# Nanobody mutations at the interface with a CheW-like protein

The target was a CheW-like domain-containing protein from Halomonadaceae.

Target sequence: MGSVTCVCFDACGYRWALEARHVRRIDSTLSLARHAAFETLLCDSPGQPTRWLTLVDRQGPWQLGLPSDSVLLPLPSAALHPLPPLLAARVRHPALCGIAVVAQSLTLLLNGAQLRLPTTSGSVGEP

Starting nanobody, numbered sequentially along the chain: EVQLVESGGGQVETGGSLRLSCQASGSTDSIYFMAWFRQRPGKEREFVATIDWSGGSPTYGSSVKGRFTISRDNAKSTVYLQMNSLKPEDTAVYYCYANTDYSESWGQGTQVTVSS

Here is the predicted structure of the unmutated complex.
Amino acid sequence: MGSVTCVCFDACGYRWALEARHVRRIDSTLSLARHAAFETLLCDSPGQPTRWLTLVDRQGPWQLGLPSDSVLLPLPSAALHPLPPLLAARVRHPALCGIAVVAQSLTLLLNGAQLRLPTTSGSVGEP
Amino acid sequence: EVQLVESGGGQVETGGSLRLSCQASGSTDSIYFMAWFRQRPGKEREFVATIDWSGGSPTYGSSVKGRFTISRDNAKSTVYLQMNSLKPEDTAVYYCYANTDYSESWGQGTQVTVSS
């Protein structure tokens, strides 16, 4: 039975997952100028990250701050489903691409390649 | 194409120590980071510790912070896990993990048993 290894974490009242192949490093400290807390980026909330994932977007490496410990889990491929439209409307993030249901627990799937830092200049009207 | 071999598991009494090793071979220059995970009986695999190739600070799971230390020997492509103050709940199969550009690799695991 096939599976996908994901980095899993709790934030903003939900459980999230992104494929481990998109994560370059996991650190306890911030080291890159390009960074954002997960809660700030996806939940418009202040964050106090305890864990930092290094991801890559079109501008290069950056760090995503997580409020909780991350866990690597093999998620069964059969448990992965497309994003239901009502859920997509509630979260409204281009990186949200699906869900996983394992043991009656819902996990929101993120496409790590679509997670990006917002630009801080030039592109007026971004958020 | 990274192969991982764990060693150093065994039986130890509560309060004791063990040191695990993970030797990487193959395309080791493609590794982004290495980590230790464990699987307790009947439970999902859980994160224990990670270390990167560039020498950044190690990261630990909350249940082992302060008791376990991850380290590496870059010349030998080897990662170690020093486990101190062991408790019965640390009993698990410990797995070495490596993440690369295109894939991941897991070792076959080494059993650690902590007796009362």
């Amino acid at each position: 039975m096939g599976s996908v290894t994901c980095v899993c974490f709790d934030a903003c009242g939900y459980r999230w997952a992104l494929e481990a192949r998109h994560v370059r490093r996991i650190d306890s400290t911030l080291s890159l100028a390009r960074h954002a807390a997960f809660e700030t980026l996806l939940c418009d909330s202040p964050g106090q990250p305890t864990r930092w994932l290094t991801l890559v977007d079109r501008q290069g490496p950056w760090q995503l701050g997580l409020p909780s410990d991350s866990v690597l889990l093999p998620l069964p491929s059969a448990a992965l489903h497309p994003l239901p439209p009502l859920l997509a409307a509630r979260v409204r993030h281009p990186a949200l691409c699906g869900i996983a249901v394992v043991a009656q627990s819902l996990t929101l799937l993120l496409n790590g390649a679509q997670l990006r830092l917002p630009t801080t200049s030039g592109s007026v009207g971004e958020p | 194409e990274v192969q991982l071999v764990e060693s150093g598991g065994g039986q130890v009494e509560t309060g004791g120590s063990l040191r695990l090793s993970c030797q990487a071979s193959g395309s080791t220059d493609s590794i982004y980071f290495m980590a230790w995970f464990r699987q307790r009986p009947g439970k999902e695999r859980e994160f224990v510790a990670t270390i990167d190739w560039s020498g950044g600070s190690p990261t630990y799971g909350s249940s082992v912070k302060g008791r376990f230390t991850i380290s590496r020997d870059n010349a030998k492509s080897t990662v170690y896990l020093q486990m101190n103050s062991l408790k019965p709940e640390d009993t698990a199969v410990y797995y070495c993990y490596a993440n690369t550009d295109y894939s991941e690799s897991w070792g076959q695991g080494t059993q650690v048993t902590v007796s009362s």

All structures were predicted, and every binding outcome was inferred from them rather than measured.

## CDR3, CDR1 and the target strand around Arg24

Carrying Asp101Gly in CDR3, the binder was predicted to bind worse than the starting design. Its Asp101 had made no steady contact with the target, so lost contacts did not explain why the variant lacked a reliable pose. Glycine may have made the loop too flexible.

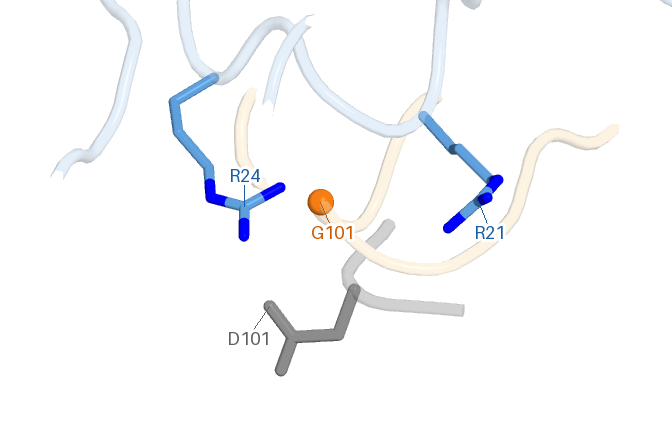
Asp101Gly is overlaid on the earlier pose, with the old side chain in gray, the new residue in orange and target Arg21 and Arg24 in blue. Only one of the repeated predictions is pictured each time, with dashes for its possible hydrogen bonds; the discussion ignores those that don't recur across predictions.

The binder with Phe33Gly in CDR1 was expected to bind less avidly than the starting design. The phenylalanine ring had rested against target Val23, Arg24, Arg25 and Ile26, and without it the binder could not be placed with confidence. Glycine probably left the nonpolar parts of this stretch uncovered.

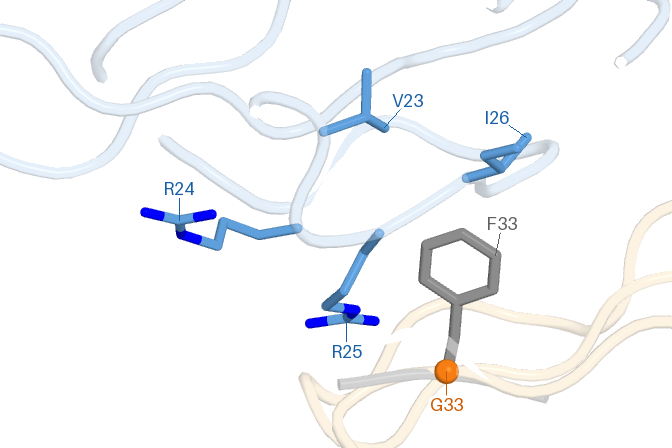
Phe33Gly is overlaid on the earlier pose beside target Val23, Arg24, Arg25 and Ile26.

When the binder was modified through Phe33Tyr/Thr59Ser, its predicted affinity fell below that of the starting design. The first mutation added a hydroxyl to the CDR1 ring, and the second removed a methyl group from a CDR2 residue that had lain against target Asp27, Ser28 and Arg51. No dependable pose emerged, and either a buried polar group or reduced packing could have been responsible.

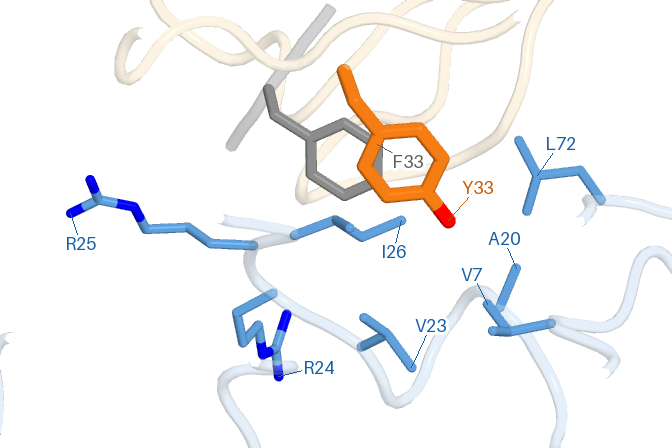
Phe33Tyr is shown among target residues including Val23, Arg24, Arg25, Ile26 and Leu72.

Tyr32Leu/Phe33Leu was a predicted setback relative to the starting design. Binder Tyr32 had both packed against and hydrogen-bonded to target Arg24, next to the patch covered by binder Phe33. The leucines kept hydrophobic character but gave an uncertain pose, suggesting that hydrophobicity alone was insufficient at one or both positions.

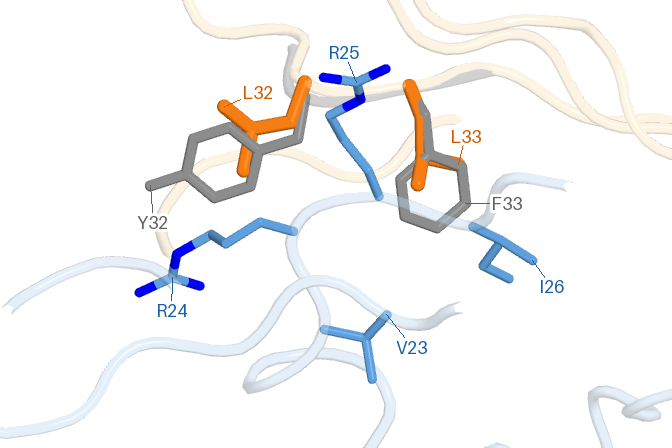
Tyr32Leu/Phe33Leu is overlaid on the earlier pose beside target Val23 through Ile26.

With Tyr32Asp/Tyr97Glu, modelled binding was worse than for the starting design. Carboxylates replaced the rings that had contacted target Arg24 and Leu72, respectively, and the complex was no longer confidently placed. An acid could in principle pair with arginine but would poorly suit leucine, although the two effects were not separated.

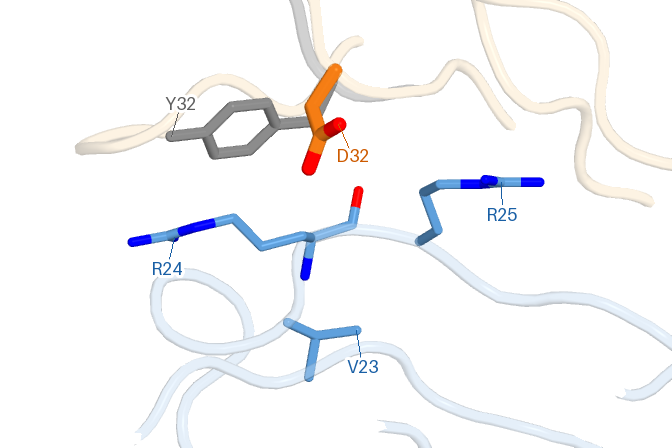
Tyr32Asp is overlaid on the earlier pose near target Val23, Arg24 and Arg25.

Carrying Tyr97Phe/Asn99Leu in CDR3, the binder was computed to bind worse than the starting design. Its Tyr97 had leaned on target Leu72, while its Asn99 had hydrogen-bonded to the backbone of target Ala20 and Val23. The variant had no reliable pose. A leucine side chain cannot form those bonds, though the missing tyrosine hydroxyl may also have mattered.

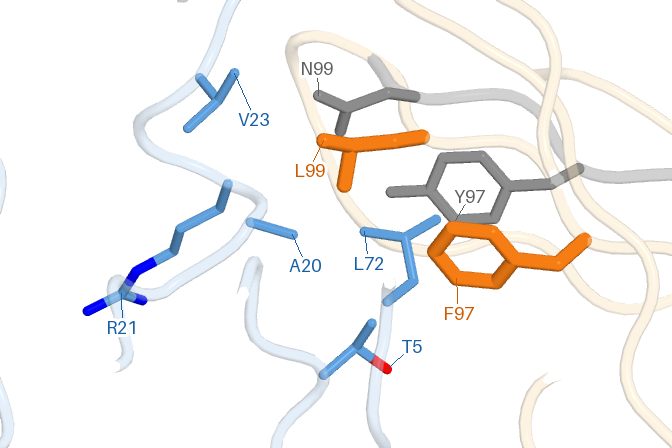
Tyr97Phe/Asn99Leu is shown with target Thr5, Ala20, Arg21, Val23 and Leu72.

The binder with Tyr32Asn was expected to bind far more avidly than the starting design, and it became the best design so far. Asparagine still lay against target Arg24 but lacked the tyrosine's hydrogen bond. The pose shifted: binder Thr59 gained a hydrogen bond to target Arg51, binder Asp52 lost its salt bridge with target Arg25, and binder Asn99 lost its bond to the backbone of target Val23. These exchanges did not readily explain so large a gain; the smaller side chain may have permitted a better overall fit.

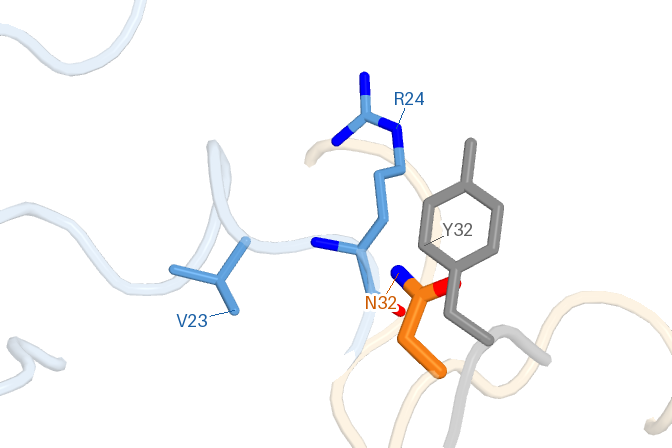
Tyr32Asn is shown beside target Val23 and Arg24.

## CDR2 near target Asp27 and CDR3 near target Thr5 and Ala20

Ser54Asp, added to the Tyr32Asn design, was likely a large setback. The CDR2 serine had only grazed target Arg25 and Asp27, and the aspartate variant could not be confidently positioned. With binder Asp52 already close to target Asp27, another carboxylate may have concentrated too much negative charge there.

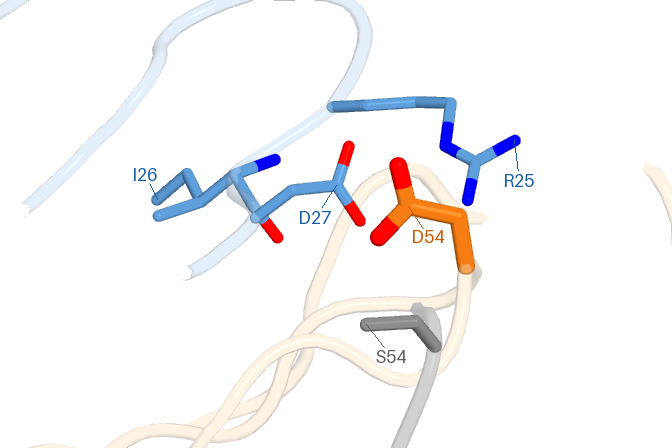
Ser54Asp is overlaid on the earlier pose near target Arg25, Ile26 and Asp27.

As for Asn99Lys, predicted binding was far worse than for the best design so far. Binder Asn99 had retained a hydrogen bond to the backbone of target Ala20, whereas lysine yielded no trustworthy pose. A long, charged side chain probably fitted poorly where a short amide had met the backbone.

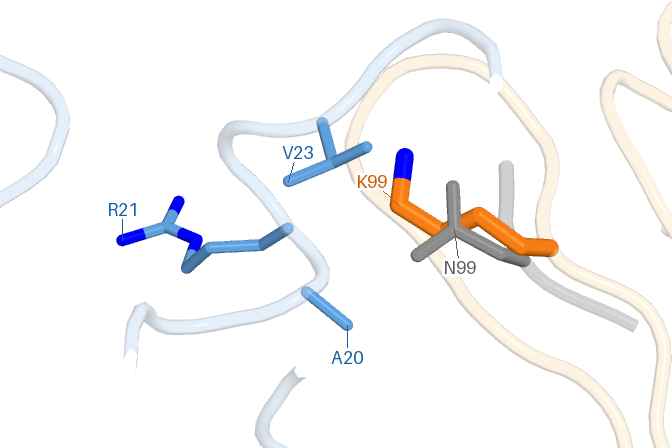
Asn99Lys is shown with target Ala20, Arg21 and Val23.

Carrying Tyr97Gly, the binder was predicted to bind far worse than the best design so far. In the shifted pose its Tyr97 had rested on target Thr5, and removing the ring left the binding mode uncertain. The ring may have both supplied contact surface and supported the base of CDR3.

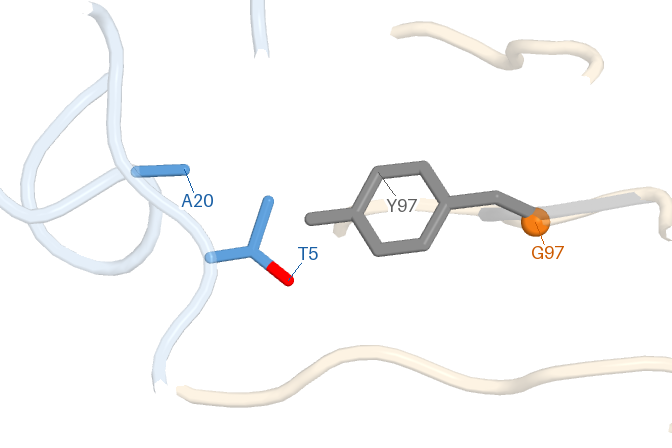
Tyr97Gly is overlaid on the earlier pose near target Thr5 and Ala20.

The binder with Asp52Glu/Tyr102His was expected to bind less avidly than the best design so far. Its Asp52 had sat against target Asp27 and hydrogen-bonded to the backbone of target Ser28. Glutamate instead lay against target Arg25 and Ile26 and bonded to the latter's backbone, but stayed near the like charge of target Asp27. In CDR3, Tyr102 had contacted target Arg21 and His22, whereas histidine made no lasting contact. The pair thus appeared to give up CDR3 packing without relieving the repulsion.

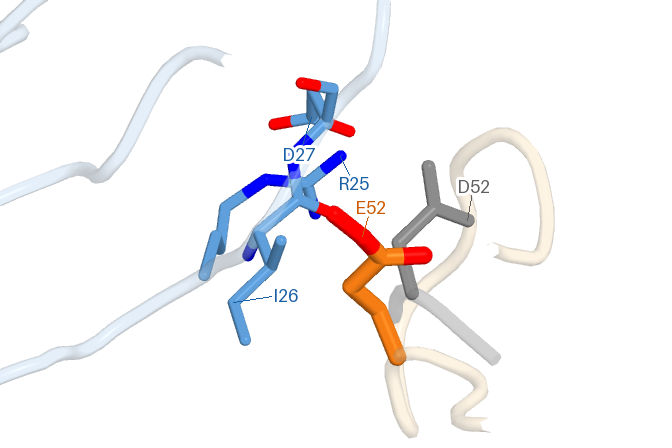
Asp52Glu is shown with target Arg25, Ile26 and Asp27, with the old binder laid onto the new pose.

Modification through Asp52Asn/Ser54Asp raised predicted affinity far above that of the best design so far, and both mutations were carried forward with Tyr32Asn. Neutral Asn52 on the binder hydrogen-bonded to target Asp27, replacing the like-charge pairing. It also bonded to the backbone of target Ile26 and rested against target Arg25, with which binder Asp54 now formed a salt bridge.

Elsewhere, the backbone of binder Gly55 gained a hydrogen bond to target Arg25, binder Glu104 gained one to the backbone of target Thr5, and binder Trp106 met target Pro74. Binder Phe33 lost a contact with target Leu72, and binder Thr59 lost its bond to target Arg51. Because Ser54Asp alone had fared badly, neutralizing position 52 probably allowed the new acid to be accommodated. Asp52Asn was not tried alone, so its share of the gain remained unknown.

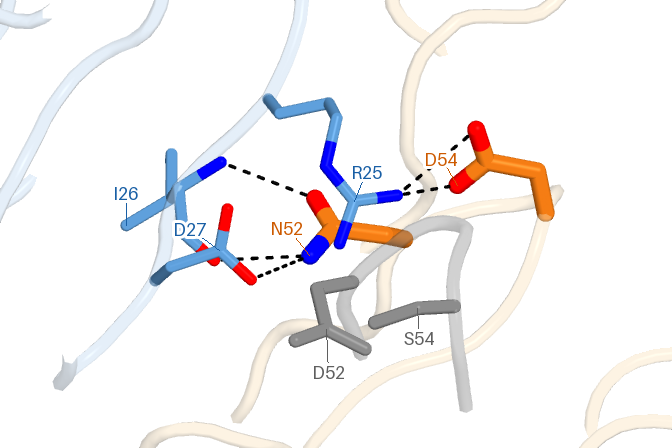
Asp52Asn/Ser54Asp is shown with target Arg25, Ile26 and Asp27, with the old binder laid onto the new pose.

## Contacts with target Thr5, Arg25 and Ala20

Tyr97Glu was likely a major setback relative to the best design so far. The binder's tyrosine had still rested on target Thr5, and glutamate gave no reliable pose. Together with the glycine result, this suggested a preference for a bulky, uncharged side chain.

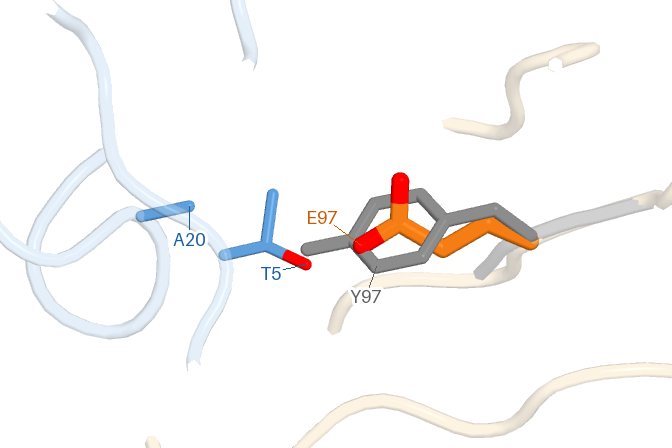
Tyr97Glu is overlaid on the earlier pose near target Thr5 and Ala20.

In the case of Asp54Tyr/Gly55Trp, computed binding became far worse than for the best design so far. Binder Tyr54 made no steady contact in place of the salt bridge to target Arg25. Binder Trp55 lay against that arginine but lacked glycine's backbone hydrogen bond, and binder Glu104 lost its bond to the backbone of target Thr5. Aromatic bulk apparently could not replace the polar contacts, though neither mutation was isolated.

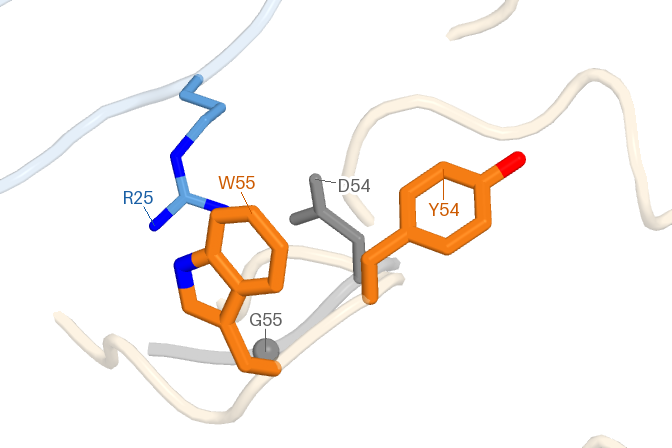
Asp54Tyr/Gly55Trp is shown beside target Arg25.

Carrying Asn99Tyr, the binder was predicted to bind far worse than the best design so far. The ring pressed against target Ala20 and Arg21, replacing the hydrogen bond to the alanine's backbone. Binder Asn32 also lost its packing against target Arg24, and binder Glu104 its bond to the backbone of target Thr5, suggesting that the added bulk disturbed the wider interface.

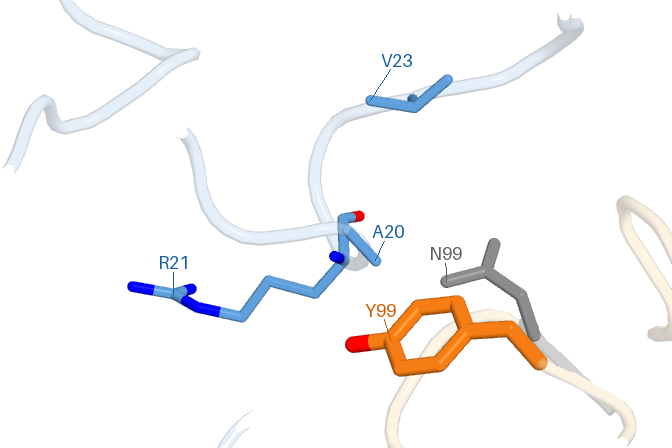
Asn99Tyr is shown with target Ala20, Arg21 and Val23.

## The interface as a whole

The best design overall carried Tyr32Asn/Asp52Asn/Ser54Asp. It had a confidently modelled interface and was predicted to bind far better than the starting design.

Final sequence: EVQLVESGGGQVETGGSLRLSCQASGSTDSINFMAWFRQRPGKEREFVATINWDGGSPTYGSSVKGRFTISRDNAKSTVYLQMNSLKPEDTAVYYCYANTDYSESWGQGTQVTVSS

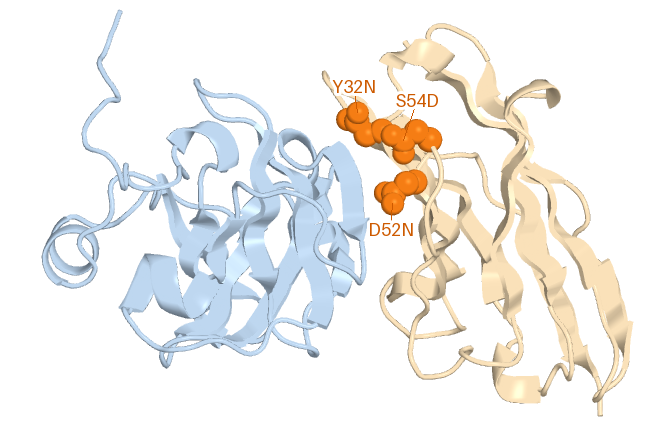
The final complex is shown with the target in pale blue, the binder in pale orange and the side chains of Tyr32Asn/Asp52Asn/Ser54Asp as orange spheres.

In CDR1, the predictions favored a small amide at position 32 against target Arg24, and phenylalanine at 33 over target Val23 and Ile26. In CDR2, they favored a neutral hydrogen-bonding residue at 52 beside target Asp27, combined with aspartate at 54 and glycine at 55 to engage target Arg25.

In CDR3, they favored keeping Tyr97 on target Thr5 and Asn99 at the backbone of target Ala20. Binder Asp101 formed a salt bridge with target Arg24 in the final model, and binder Glu104 hydrogen-bonded to target Thr5. The binder's framework residues Phe37, Arg45, Phe47 and Trp106, which were never varied, together covered target Val71, Leu72 and Pro74.

The predictions disfavored glycine at binder positions 33, 97 and 101, an acid at 97, long or bulky side chains at 99, paired aromatics at 54 and 55, and acids at both 52 and 54.